Minibinder variants against a YbaB/EbfC family protein

The target was a YbaB/EbfC family DNA-binding protein from Streptosporangiales.

Target sequence: MTDDFQAAMEGLAEEYNRQAGQLRDMYGKLSELTATAHSKDRMVTVTVGSRGQIREIEFDPRVYRKLSPSELSGSVMEQIGAATAEIAERTRELMAPFVPEGLPYEEIFGEGASLESFLPQPVEPSPEERG

Starting binder sequence: SMTKREQLVEQLQKRLAEIQKAIDEDTAERAASDPGSPEGVQAMIMIILLSEVHKSIFRKLDGLL

The two are predicted to dock like this:
Amino acid sequence: MTDDFQAAMEGLAEEYNRQAGQLRDMYGKLSELTATAHSKDRMVTVTVGSRGQIREIEFDPRVYRKLSPSELSGSVMEQIGAATAEIAERTRELMAPFVPEGLPYEEIFGEGASLESFLPQPVEPSPEERG
Amino acid sequence: SMTKREQLVEQLQKRLAEIQKAIDEDTAERAASDPGSPEGVQAMIMIILLSEVHKSIFRKLDGLL
Repeated sequence: MTDDFQAAMEGLAEEYNRQAGQLRDMYGKLSELTATAHSKDRMVTVTVGSRGQIREIEFDPRVYRKLSPSELSGSVMEQIGAATAEIAERTRELMAPFVPEGLPYEEIFGEGASLESFLPQPVEPSPEERG
Repeated sequence: SMTKREQLVEQLQKRLAEIQKAIDEDTAERAASDPGSPEGVQAMIMIILLSEVHKSIFRKLDGLL
């Protein structure tokens, strides 16, 4: 009993460490992802981080001679959208090997997909103090 | 003094509690994010992966105790 239990516990600890290490490695790689979008006229460049945070917006020195204020703001919004779409795609690609087989990959990463079915269900409400 | 196996049980229980806390934090992040946004996708993936680890380890630990 004692030796078998200890061996099972050591095996479980090793399994935990392996799985936790895989998650740590994946999170590290995810944290380093960036995506950069350039406008067609090359006046605007936007870089986005893995959580959609804007890291940098850069303008060509000629931008104020080439674009009106509204054209400039439109170009910035367009590049934010493009970089955001690219980082989402890179996130999907990075994460794909870690998604267990049998999960509906398209529902997890697809447009309009609901992932609510993968969340732990709440315990059904019950009276807190009722017998 | 605690035995090595008692220390391992305590350690694994602590790690499971930390994983549950991380799941709760990522659940709040997902709820605050647009579906399909980079941060929302990242949070949802982390919830799935953390939940599988928690479920796998919890069930096996519970079966040993």

All structures and binding effects described here were computed, and none was measured.

Round 1 tested L50R, in the binder's second helix, and predicted affinity stayed about the same. The leucine had rested against target L23, whereas the arginine only grazed it. Binder V53 picked up a contact with that same target leucine, which may have made up for the lost hydrophobic packing. The starting design remained the baseline.

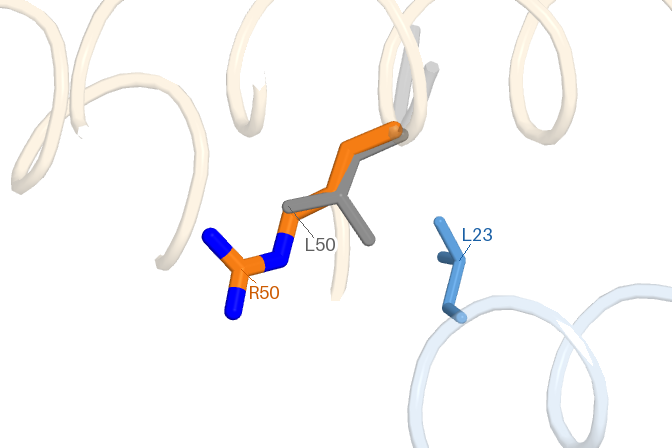
Binder change L50R beside target L23, with the old side chain in gray, the new one in orange and the target in blue. Throughout, dashed lines are the polar contacts of just the one model drawn; the text counts only contacts that most of the models share.

Round 2 made R5A in the first helix, and the variant was predicted to bind more tightly. The arginine had packed against target F5. Alanine kept that contact and added one with target Q6. A methyl group may fit this stretch of target helix more comfortably than a long, charged side chain, and alanine's strong preference for helices could also have helped. R5A entered the baseline.

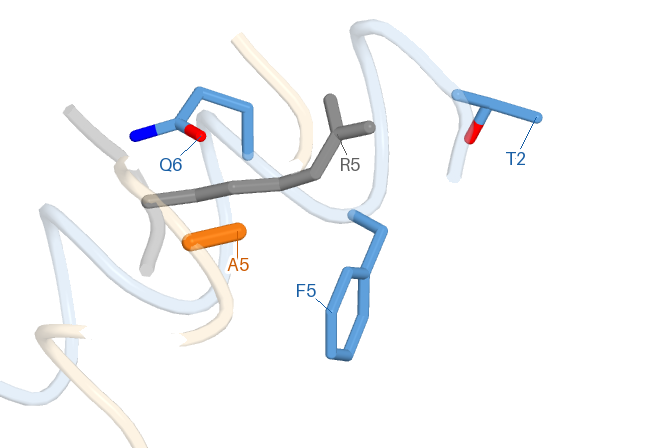
Binder change R5A with target T2, F5 and Q6.

Round 3 introduced Q42F in the second helix, and the predicted effect was positive. The glutamine had lain against target L30 and R51, forming a hydrogen bond to the latter. Phenylalanine gave up the bond but still touched both residues, and it reached target Y27 and S50 as well. Elsewhere, binder M44 lost contact with target I108. An aromatic ring plausibly suited a site lined by a tyrosine, a leucine and an arginine's hydrocarbon stem better than a polar amide did. Q42F was carried forward alongside R5A.

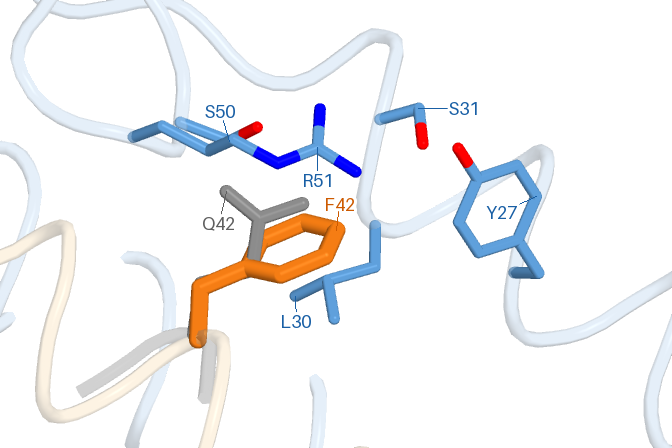
Binder change Q42F among target Y27, L30, S31, S50 and R51.

In round 4, L12D in the first helix was expected to reduce affinity sharply. In the baseline, binder L12 sat against the target's own L12 and Y16. The variant could not be placed reliably on the target, so the aspartate's contacts were unknown. The likely problem was the cost of burying a short, charged side chain against a hydrophobic surface, together with the loss of the leucine's packing. The change was dropped.

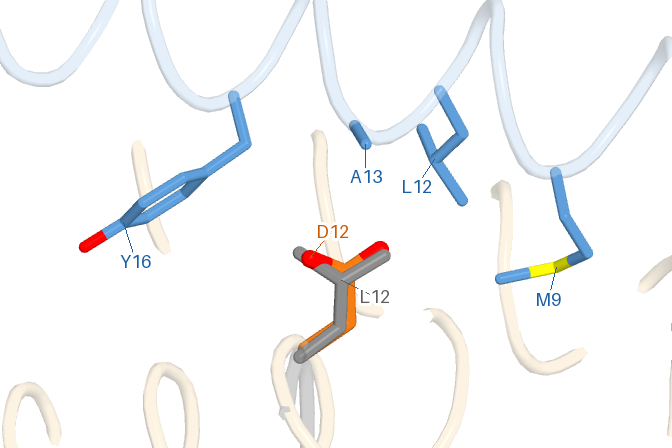
Binder change L12D, superimposed on the baseline's pose, with target M9, L12, A13 and Y16.

Round 5 tried R30M, also in the first helix, with a neutral predicted effect. The arginine had only brushed target A113, L115 and F118, while methionine settled against target L115. Contact with target I108 passed from binder I48 to binder M44. The nonpolar side chain was a reasonable partner for a leucine, but the modest rearrangement apparently offered no net benefit, and the baseline kept R30.

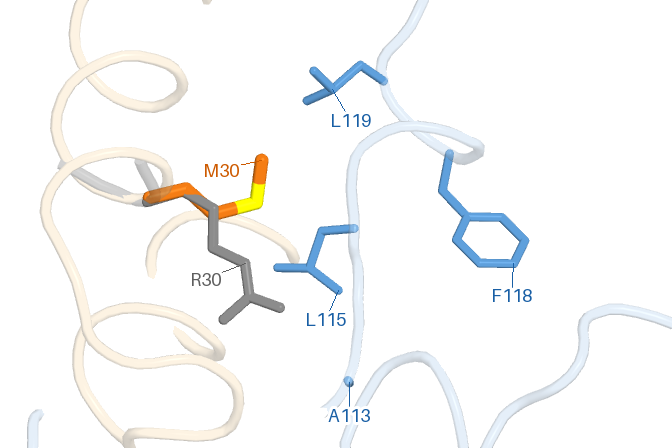
Binder change R30M near target A113, L115, F118 and L119.

Round 6 placed G36W in the loop between the binder's helices, and this variant was predicted to bind more weakly. The glycine had made marginal contact with target A88, and the tryptophan lay instead against A113 in a target loop. The contacts alone did not explain the loss. The large indole may have been awkward to accommodate where the two loops met. Glycine stayed.

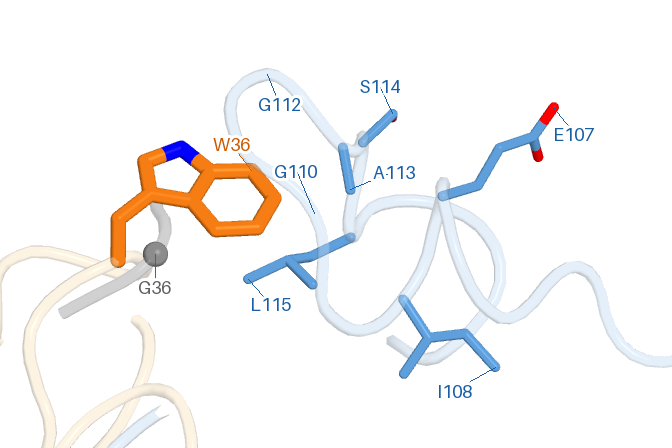
Binder change G36W with target I108, G110, G112, A113 and neighboring residues.

In round 7, I45A in the second helix was expected to enhance affinity. The isoleucine had touched target L30, M95 and F109, and alanine retained only M95. Around it, however, binder P35 gained contact with target E111, binder M44 with target I108 and binder I47 with target L115, although binder I48 lost target I108. One reading was that the branched isoleucine had crowded the interface, and that trimming it let nearby residues settle against the target. I45A joined R5A and Q42F in the baseline.

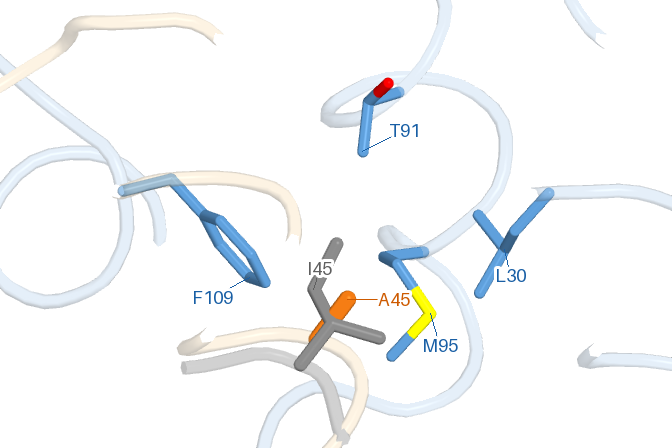
Binder change I45A with target L30, T91, M95 and F109.

Round 8 returned to the binder's loop with G36F, which left predicted binding essentially unchanged. In this baseline the glycine skimmed target A88, R92, F109, G110 and E111. Phenylalanine packed against target G110 and E111, but binder P35 lost its own contact with E111, so the ring seemed to trade one interaction for another. Because the baseline had changed since the tryptophan was tried, the milder result could not be put down to ring size alone. G36F was not kept.

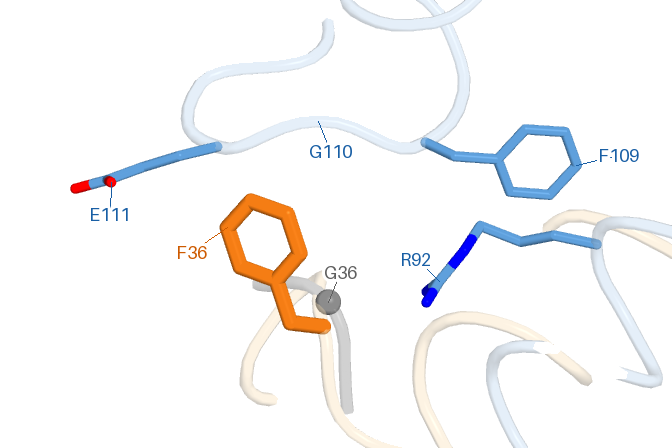
Binder change G36F beside target R92, F109, G110 and E111.

Round 9 tested L61Y, late in the second helix, and the variant was predicted to bind about as tightly as the baseline. Tyrosine covered target M9 and L12 just as leucine had. Binder V9 gained contact with target F5, binder I19 met target Y16, and binder K60 formed a salt bridge with target E15. In exchange, binder A5, L8 and L65 lost contact with target M9, A13 and F5, respectively. These shifts appeared to cancel out, and the leucine was retained.

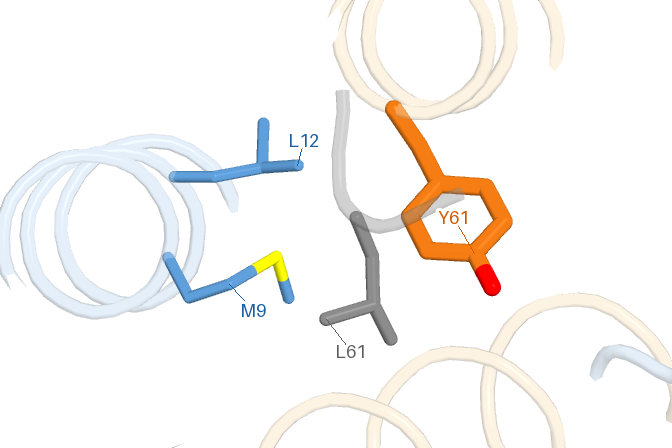
Binder change L61Y with target M9 and L12.

Round 10 made R30L in the first helix, and no appreciable effect on affinity was predicted. In the current baseline, the arginine donated hydrogen bonds to the backbone of target I108 and A113. A leucine side chain could not form these and leaned on target L115 instead. Polar bonding and nonpolar packing seemed to be of similar value here, so the baseline stood.

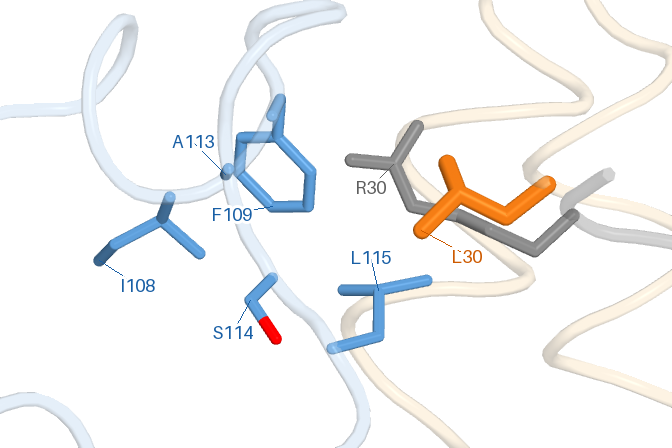
Binder change R30L with target I108, F109, A113, S114 and L115.

For L49M, a second-helix change tested in round 11, the predicted effect was neutral. The leucine occupied a hydrophobic patch formed by target L23, M26, M95 and F98. Methionine kept all of these partners except F98. Being similar in size and also nonpolar, it probably filled the patch about as well. The change was not adopted.

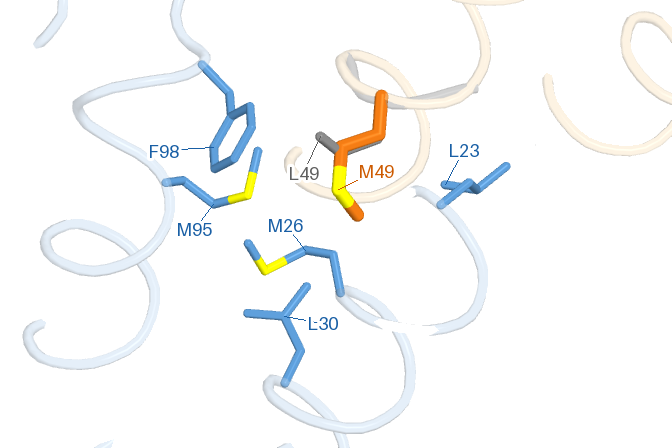
Binder change L49M among target L23, M26, L30, M95 and F98.

Round 12 tried R30Y, which was expected neither to enhance nor to reduce affinity. The arginine's hydrogen bonds to the backbone of target I108 and A113 gave way to tyrosine packing against target L115, while binder I47 lost its contact with that leucine. Methionine, leucine and tyrosine had each found the same partner without a predicted gain, suggesting that this first-helix position was tolerant. Arginine remained in place.

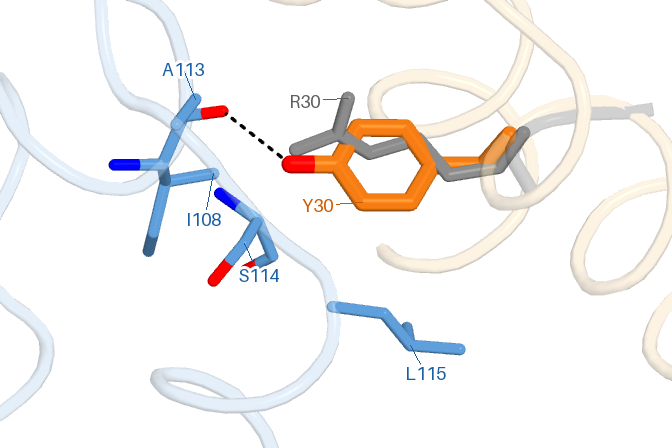
Binder change R30Y near target I108, A113, S114 and L115.

Round 13 introduced L12R in the first helix, and the variant was predicted to bind far more weakly. Where the leucine had packed against target L12 and Y16, arginine found no stable partner. Binder A5 also lost target Q6 and M9, and binder L8 lost target E10. A new hydrogen bond from binder R15 to target Y16 did not compensate, nor did contacts from binder K60 to target E15 and binder L64 to target L12. Taken with the aspartate result, this suggested that the site needed hydrophobic packing and tolerated neither sign of charge. The change was discarded.

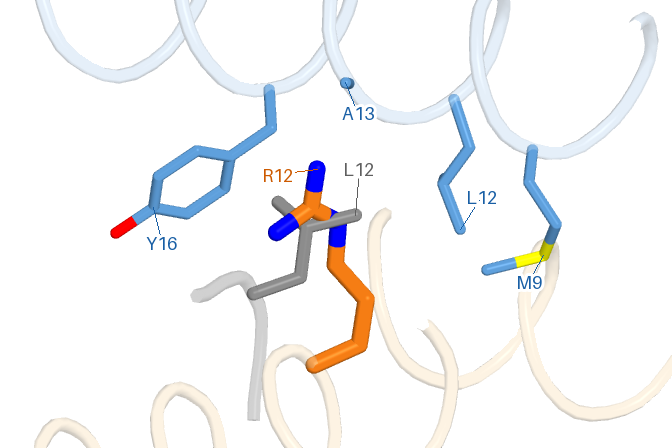
Binder change L12R with target M9, L12, A13 and Y16.

In round 14, V53I in the second helix made little difference to predicted affinity. Valine had touched target Q19 and L23. The longer isoleucine kept target Q19 and reached Y16 and A20, but let go of L23. The extra carbon seemed to move the contact along the target helix without improving the overall fit, and the baseline kept valine.

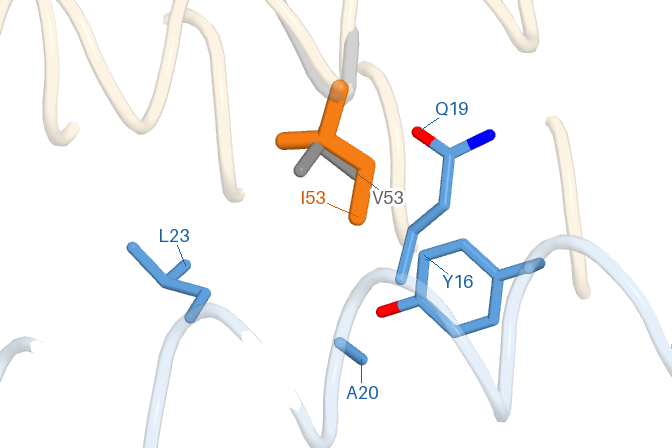
Binder change V53I alongside target Y16, Q19, A20 and L23.

Round 15 tested L12F, and predicted binding was on a par with the baseline. Phenylalanine preserved the first helix's contacts with target L12 and Y16 and extended to target M9 and A13, while binder I57 lost contact with target E15. This supported the inference that nonpolar character mattered more at this position than exact shape. The broader coverage brought no predicted advantage, so leucine stayed.

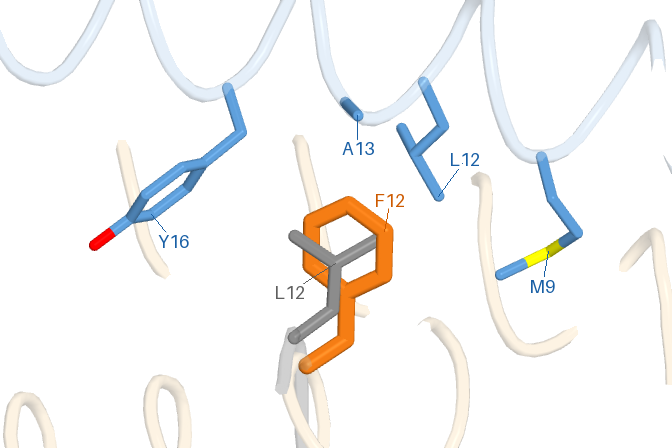
Binder change L12F with target M9, L12, A13 and Y16.

Round 16 made L50F in the second helix, and the predicted effect was negligible. Both side chains rested on target L23, and binder L12 gained a contact with target A13. With leucine, arginine and phenylalanine all faring alike, binder position 50 appeared to place few demands on its side chain. The baseline was left as it was.

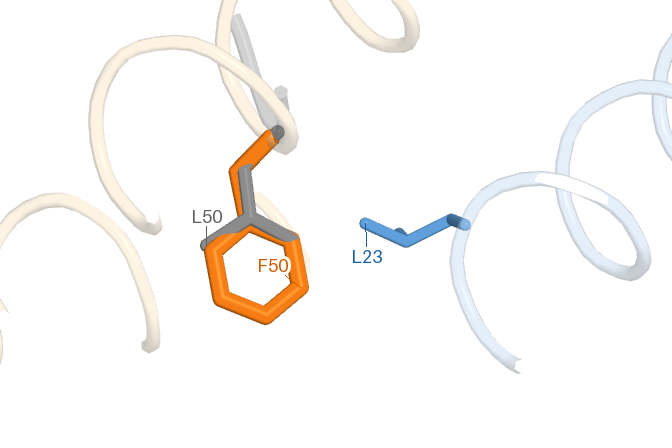
Binder change L50F beside target L23.

The best design overall was R5A+Q42F+A45's parent change I45A, that is, the start with R5A+Q42F+I45A. It was predicted to bind far more tightly than the starting binder, and its interface was modelled with confidence.

Final binder sequence: SMTKAEQLVEQLQKRLAEIQKAIDEDTAERAASDPGSPEGVFAMAMIILLSEVHKSIFRKLDGLL

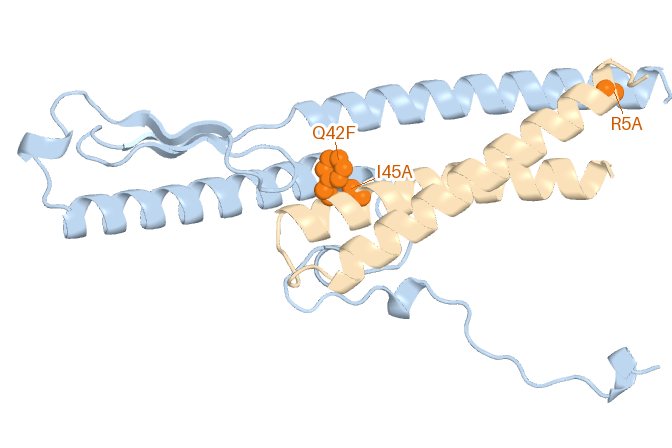
The whole final complex, with the target in pale blue, the binder in pale orange and the side chains that differ from the start as orange spheres.

Taken together, the predictions favored a largely hydrophobic binding face, with side-chain size matched to each site. Binder position 12 needed a nonpolar residue, leucine or phenylalanine, against target L12 and Y16. Binder position 42 did better with an aromatic ring than with glutamine among target Y27, L30, S50 and R51. Small side chains were favored at binder position 5, beside target F5 and Q6, and at position 45, facing target M95, where alanine seemed to leave room for its neighbors to pack. Binder L8, P38, V41, M44, I48 and I57 also carried the modelled interface, though their preferences were not tested.

Binder positions 49, 53 and 61 accepted the hydrophobic or aromatic replacements tried, and positions 30 and 50 accepted arginine as well as nonpolar residues, all without predicted gain. The predictions argued most strongly against a charge of either sign at binder position 12, and also against tryptophan at loop position 36 and the bulk of isoleucine at position 45. A larger side chain that touched more of the target was not, by that fact alone, predicted to bind more tightly.